Tuning a nanobody against a bacterial dehydratase

A valine in a surface loop stood at the centre of the site on the target, the 3-hydroxymyristoyl/3-hydroxydecanoyl-(acyl carrier protein) dehydratase from Erwiniaceae. It offered a binder both a nonpolar side chain to cover and a backbone to hydrogen-bond with. All structures and binding effects described here came from computation, not from measurement.

Target sequence: MPGLSEELSHFVVSPPQLICHEGEPDNMRCCFIFTADFSGFHGHFPGNPVLPGIVQIMLARYTAAAGKRARLIGVRRCKFLHSIKPGDTVSVDVKPGRHTGEYQAAIACNHIPCTRIVFELEHTGAWQ

Starting nanobody (VHH) sequence: EVQLVESGGGLVQAGGSLRLSCVASGITISNEMLAWYRQPPGNERDWVATIIGDKTFYADSVKGRFTVSRDNAKNTLYLQMNSLEPEDTATYYCWDNRRKIWGQGTLVTVSS

Residues are numbered sequentially along each chain, not by an antibody scheme. In the starting model, that valine, target Val13, lay against binder Met33 from CDR1, the first complementarity-determining region, and Thr50 and Phe57 from CDR2. The binder's framework residue Trp47 covered target Ser14 and Pro15, while its Lys55 hydrogen-bonded to target Gly87 and Thr89. From CDR3, Asn97 met the target helix at Ser9 and His10, and Arg98 paired with target Asp37. Each trial made one mutation in the best design so far, called the parent sequence.

1. The binder carrying Ile52Asp, in CDR2, was predicted to fall far short of the parent sequence in binding. Isoleucine had only grazed target Val13, Ile33 and Thr35, yet with aspartate the binder could not be placed reliably. A charged group is costly to strip of water, and this mostly nonpolar patch probably offered little in return. Ile52 stayed.

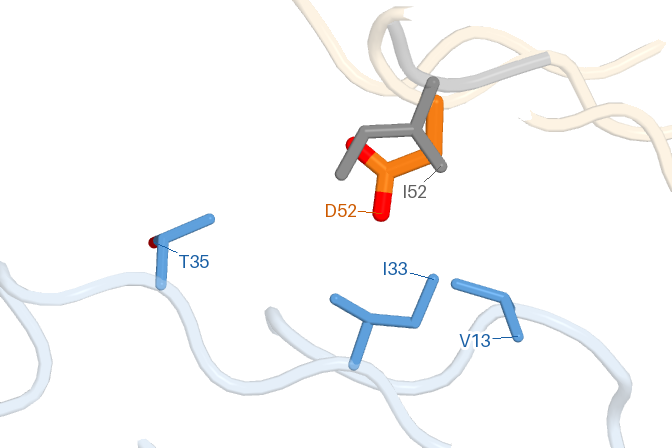
Ile52Asp is laid onto the parent's pose near target Val13, Ile33 and Thr35, with the old side chain gray, the new one orange and target residues blue. The close-ups each come from a single predicted structure, whose polar contacts are dashed; the discussion ignores those that don't recur across predictions.

2. The binder bearing Arg98Glu, in CDR3, was expected to stick to the target far less well than the parent sequence. Arginine had formed a salt bridge with target Asp37, and the variant had no dependable binding geometry. Reversing the charge presumably turned an attraction into a repulsion between carboxylates. Arg98 was retained.

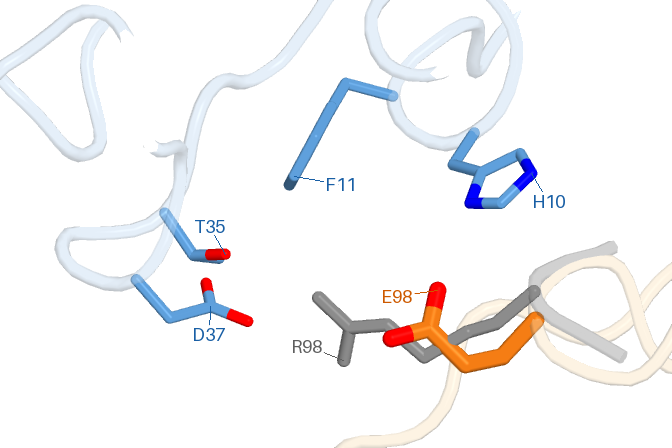
Arg98Glu is overlaid on the parent's pose with target His10, Phe11, Thr35 and Asp37.

3. Given Ile52Val, the binder was predicted to bind the target better. Valine, one carbon smaller, still brushed target Val13 and Ile33 but no longer reached Thr35, and binder Trp47 gained contact with target Gln17. Trimming the side chain while keeping it nonpolar may have let the surfaces settle together more comfortably. Val52 entered the parent sequence.

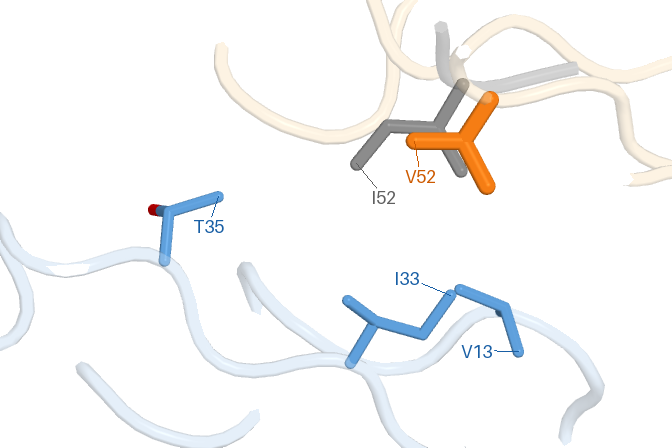
Ile52Val is shown beside target Val13, Ile33 and Thr35.

4. Binding was computed for Phe57Leu, in CDR2, and the mutation hurt it. The aromatic ring had spanned target Val13, Ile33 and Thr89. Leucine kept Val13 and found target Cys31 but gave up the rest, and binder Lys100 came away from target His10. Being hydrophobic was apparently not enough on a patch suited to a broad, flat ring. Phe57 stayed.

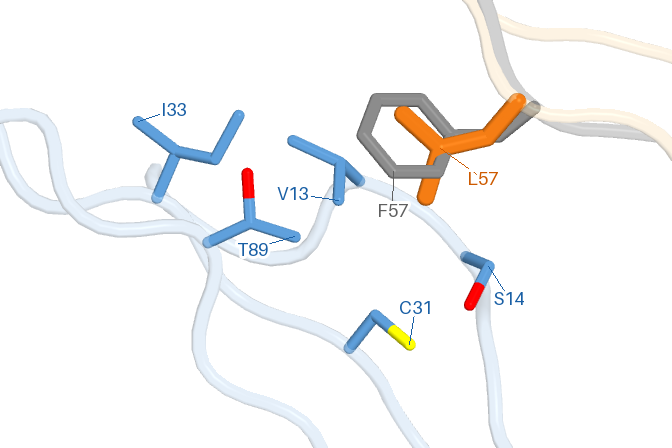
Phe57Leu is shown among target Val13, Ser14, Cys31, Ile33 and Thr89.

5. Carrying Phe57Ile, the binder underperformed the parent sequence in predicted binding. Of the ring's partners, isoleucine held only target Val13. Binder Lys55 picked up target Ile33, but the salt bridge from binder Arg98 to target Asp37 disappeared, as did the contact of binder Lys100 with target His10. This suggested that the ring also helped seat CDR3, and the mutation was dropped.

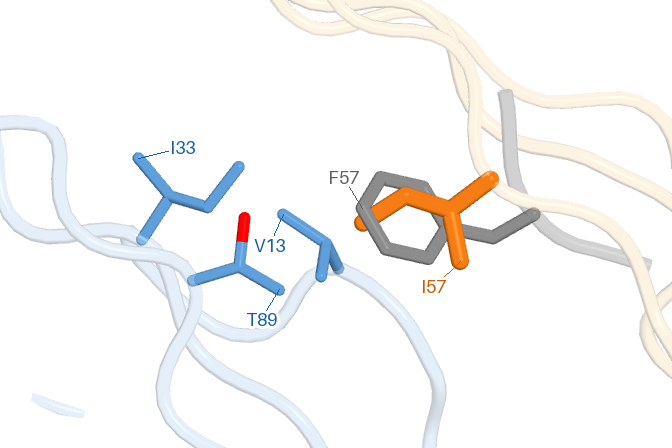
Phe57Ile appears with target Val13, Ile33 and Thr89.

6. The binder bearing Thr28Asn, in CDR1, was predicted to stick about as well as the parent sequence. Neither side chain made lasting contact with the target, so exchanging one small polar residue for another probably left the interface with nothing to respond to. The parent sequence kept Thr28.

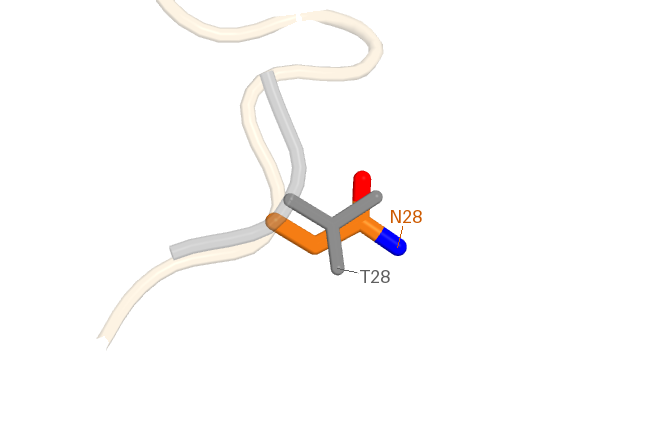
Thr28Asn is shown with no target residue close enough to be drawn.

7. With Asn97Thr in CDR3, the binder was expected to bind better. Asparagine had hydrogen-bonded to the backbone of target Ser9, His10 and Val12 while resting against His10, and threonine kept only the packing. The contacts alone did not explain the gain. Interface hydrogen bonds replace bonds to water, however, so they can be worth less than a good steric fit. Thr97 was carried forward.

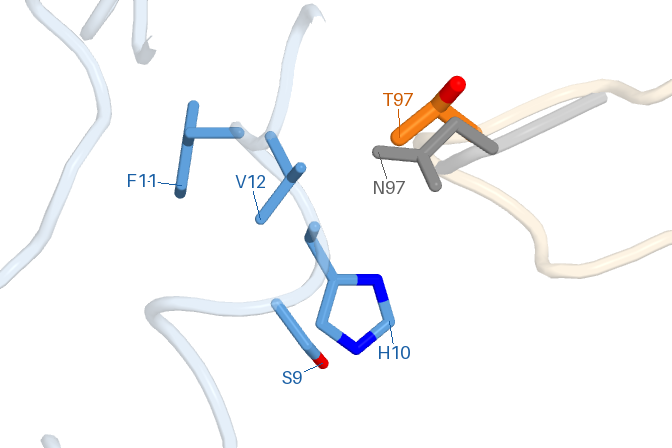
Asn97Thr is shown beside target Ser9, His10, Phe11 and Val12.

8. Binding was evaluated for Thr97Gly, which weakened it in the prediction. Where threonine had pressed against target His10, glycine hardly reached it. Binder Met33 gained contact with target Val12, but binder Tyr37 lost target Pro15. Removing the side chain probably left a gap and may have loosened the loop. Thr97 remained.

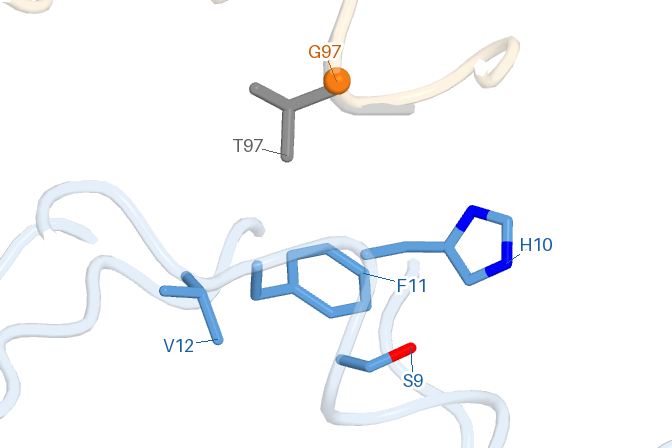
Thr97Gly appears with target Ser9, His10, Phe11 and Val12.

9. The binder carrying Thr97Leu fell behind the parent sequence in modelled binding. Leucine lay against target Val13 instead of His10. Binder Val52 also closed in on that valine, while binder Met33 lost hold of it and binder Tyr37 left target Pro15. The longer side chain seemed to intrude on space its neighbours already used, and it was not kept.

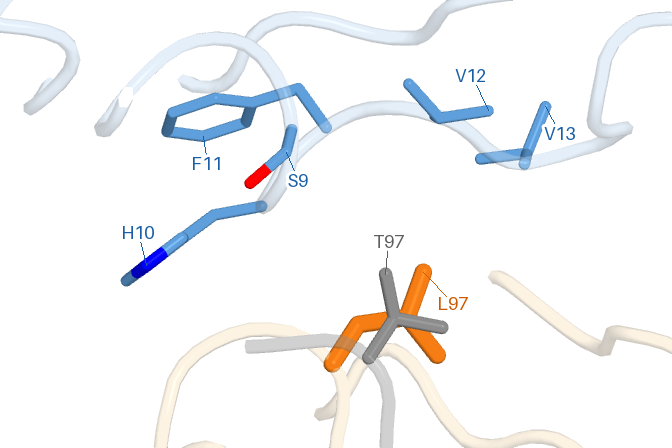
Thr97Leu is shown along target Ser9, His10, Phe11, Val12 and Val13.

10. Bearing Thr50Ile, in CDR2, the binder was predicted to stick far worse than the parent sequence. Threonine had engaged target Val13 through both packing and a hydrogen bond to its backbone, and no trustworthy complex emerged with isoleucine. Losing the hydroxyl likely left that backbone without a partner, and the extra bulk may have crowded it. Thr50 stayed.

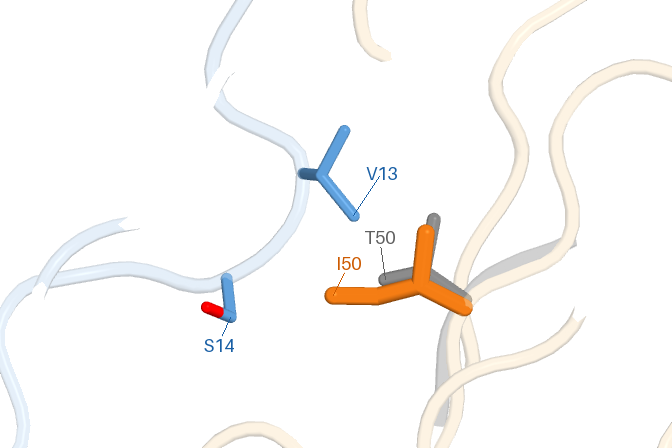
Thr50Ile is laid onto the parent's pose beside target Val13 and Ser14.

11. Given Lys100Phe, in CDR3, the binder was expected to bind much more weakly. Lysine had hydrogen-bonded to target Ser9 and leaned on His10. Phenylalanine preserved only the His10 contact, the binder shifted on the target, and binder Tyr37 lost target Pro15. A flexible, positive side chain appeared better suited to this polar helix face, which also carried target Glu6. Lys100 was retained.

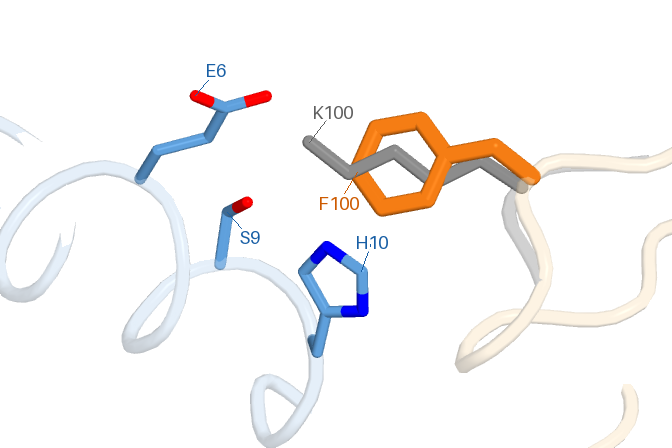
Lys100Phe is shown with target Glu6, Ser9 and His10.

12. Binding was modelled for Phe57Glu, which reduced it. Glutamate touched target Val13 and Cys31 but not Ile33 or Thr89. Although binder Lys55 moved against target Ile33, binder Arg98 lost its packing with target His10 and Phe11, and binder Lys100 also left that histidine. Since uncharged replacements had failed too, the missing ring was a likelier common cause than charge. Phe57 again stayed.

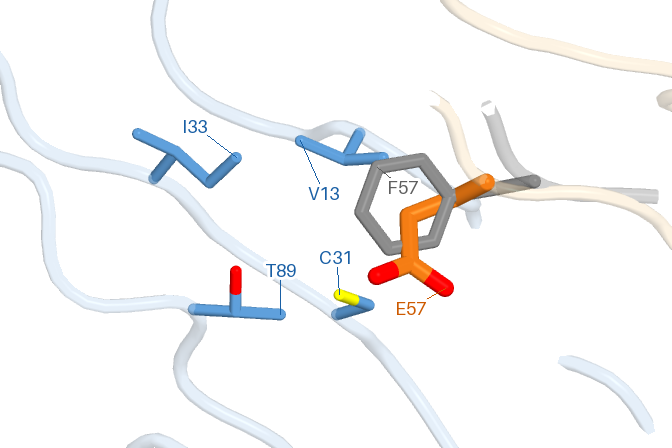
Phe57Glu appears among target Val13, Cys31, Ile33 and Thr89.

13. The binder carrying Val52Ser was predicted to underperform the parent sequence by a wide margin. Serine skimmed target Val13 and Ile33 just as valine had, and binder Tyr37 lost target Pro15, changes too modest to explain so large a drop. Together with the aspartate result, this suggested that the position needed nonpolar character even though its contacts were light. Val52 was kept.

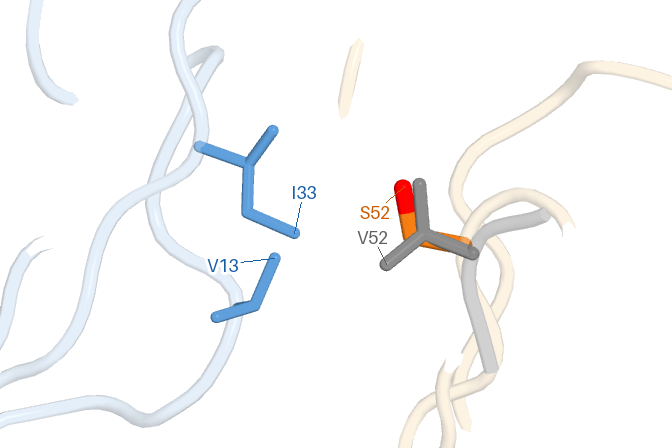
Val52Ser is shown beside target Val13 and Ile33.

14. The binder bearing Met33Asn, in CDR1, was predicted to stick better than the parent sequence. Methionine had rested on target Phe11 and Val13, whereas asparagine hydrogen-bonded to the backbone of target Val12. Binder Tyr37 lost target Pro15, and binder Arg98 lost its packing and backbone hydrogen bond with target His10. A short amide well placed against the loop backbone apparently outweighed these losses. Asn33 joined the parent sequence.

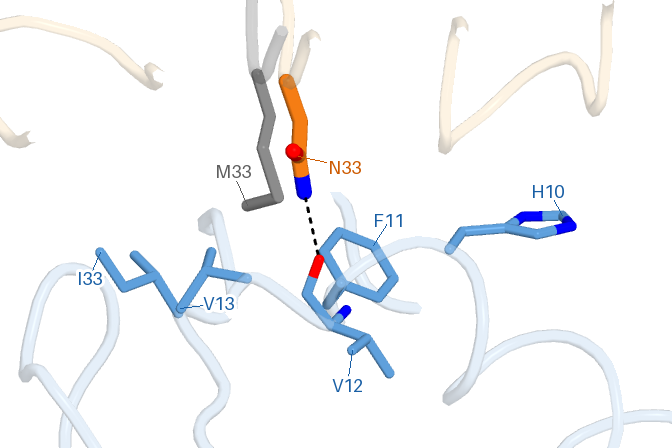
Met33Asn is shown with target His10, Phe11, Val12, Val13 and Ile33.

15. With Thr97Asp, the binder was expected to bind far worse. Threonine had sat against target His10, and the aspartate variant found no convincing placement. The nearby target backbone had earlier accommodated asparagine, but aspartate, though similar in shape, normally cannot donate hydrogen bonds. Its charge may have been stranded beside carbonyl oxygens. Thr97 stayed.

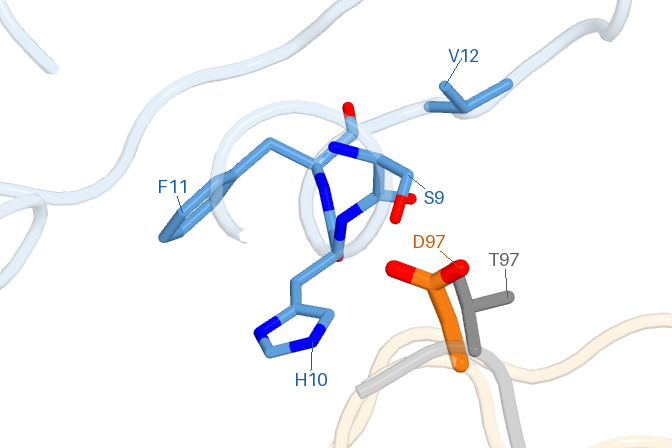
Thr97Asp is overlaid on the parent's pose with target Ser9, His10, Phe11 and Val12.

16. Binding was computed for Thr97Ile, which hurt it severely. Isoleucine made only glancing contact with target His10 and Val12, in place of threonine's packing on His10. Binder Arg98 and Lys100 settled against that histidine, with Arg98 regaining its backbone hydrogen bond. However, binder Asn33 and Lys55 lost their bonds to the backbone of target Val12 and Gly87, respectively. Isoleucine branches like threonine, so its greater bulk or missing hydroxyl probably upset the fit. It was discarded.

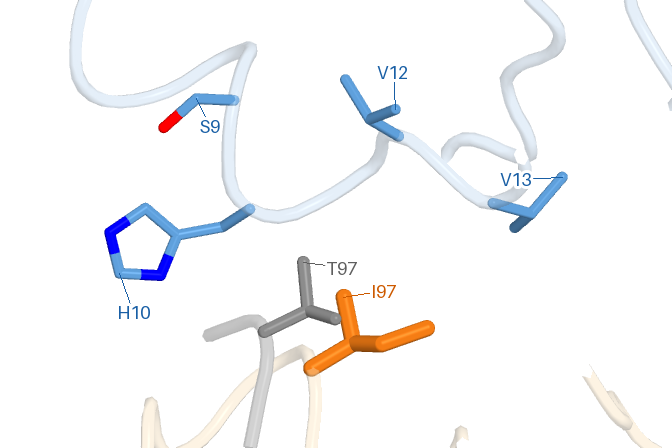
Thr97Ile appears beside target Ser9, His10, Val12 and Val13.

17. The binder carrying Lys55Arg, in CDR2, roughly matched the parent sequence in predicted binding. Arginine reproduced lysine's hydrogen bonds to target Thr89 and the backbone of Gly87, and added contact with target Ile33 without evident benefit. Either long, positive hydrogen-bond donor seemed able to do the job. Lys55 remained.

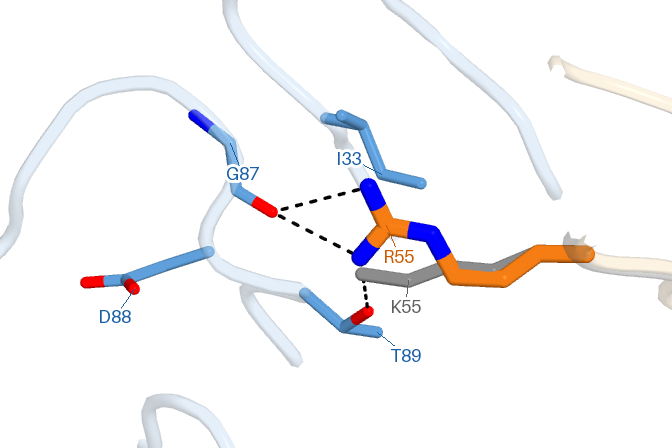
Lys55Arg is shown with target Ile33, Gly87, Asp88 and Thr89.

The best design overall was the one from trial 14, which combined Met33Asn, Ile52Val and Asn97Thr. It was predicted to bind far better than the starting nanobody, and its interface was modelled with confidence.

Final sequence: EVQLVESGGGLVQAGGSLRLSCVASGITISNENLAWYRQPPGNERDWVATIVGDKTFYADSVKGRFTVSRDNAKNTLYLQMNSLEPEDTATYYCWDTRRKIWGQGTLVTVSS

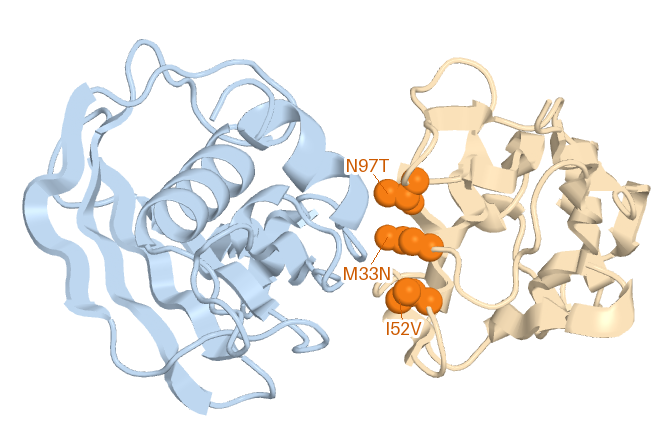
The whole final complex is shown with the target pale blue, the binder pale orange and the side chains that differ from the start as orange spheres.

The predictions favored a binder that met both the backbone and the side chains of the target's central loop. Short polar residues, binder Asn33 and Thr50, hydrogen-bonded to the backbone of target Val12 and Val13. An aromatic ring at binder position 57 covered target Val13, Ile33 and Thr89, with a small nonpolar valine beside it at position 52. Binder Trp47, never varied, lay over target Ser14, Pro15 and Gln17. Against target His10, compact threonine was the best residue tried at binder position 97.

Around this core, the predictions favored positive side chains. Binder Arg98 paired with target Asp37, binder Lys100 formed a salt bridge with target Glu6 and a hydrogen bond with Ser9, and either lysine or arginine at binder position 55 served target Gly87 and Thr89. On the binder, the predictions argued against polar or charged residues at 52, loss of the ring at 57, isoleucine at 50, charge reversal at 98 and phenylalanine at 100. At 97, they disfavored glycine, aspartate and larger aliphatic side chains alike.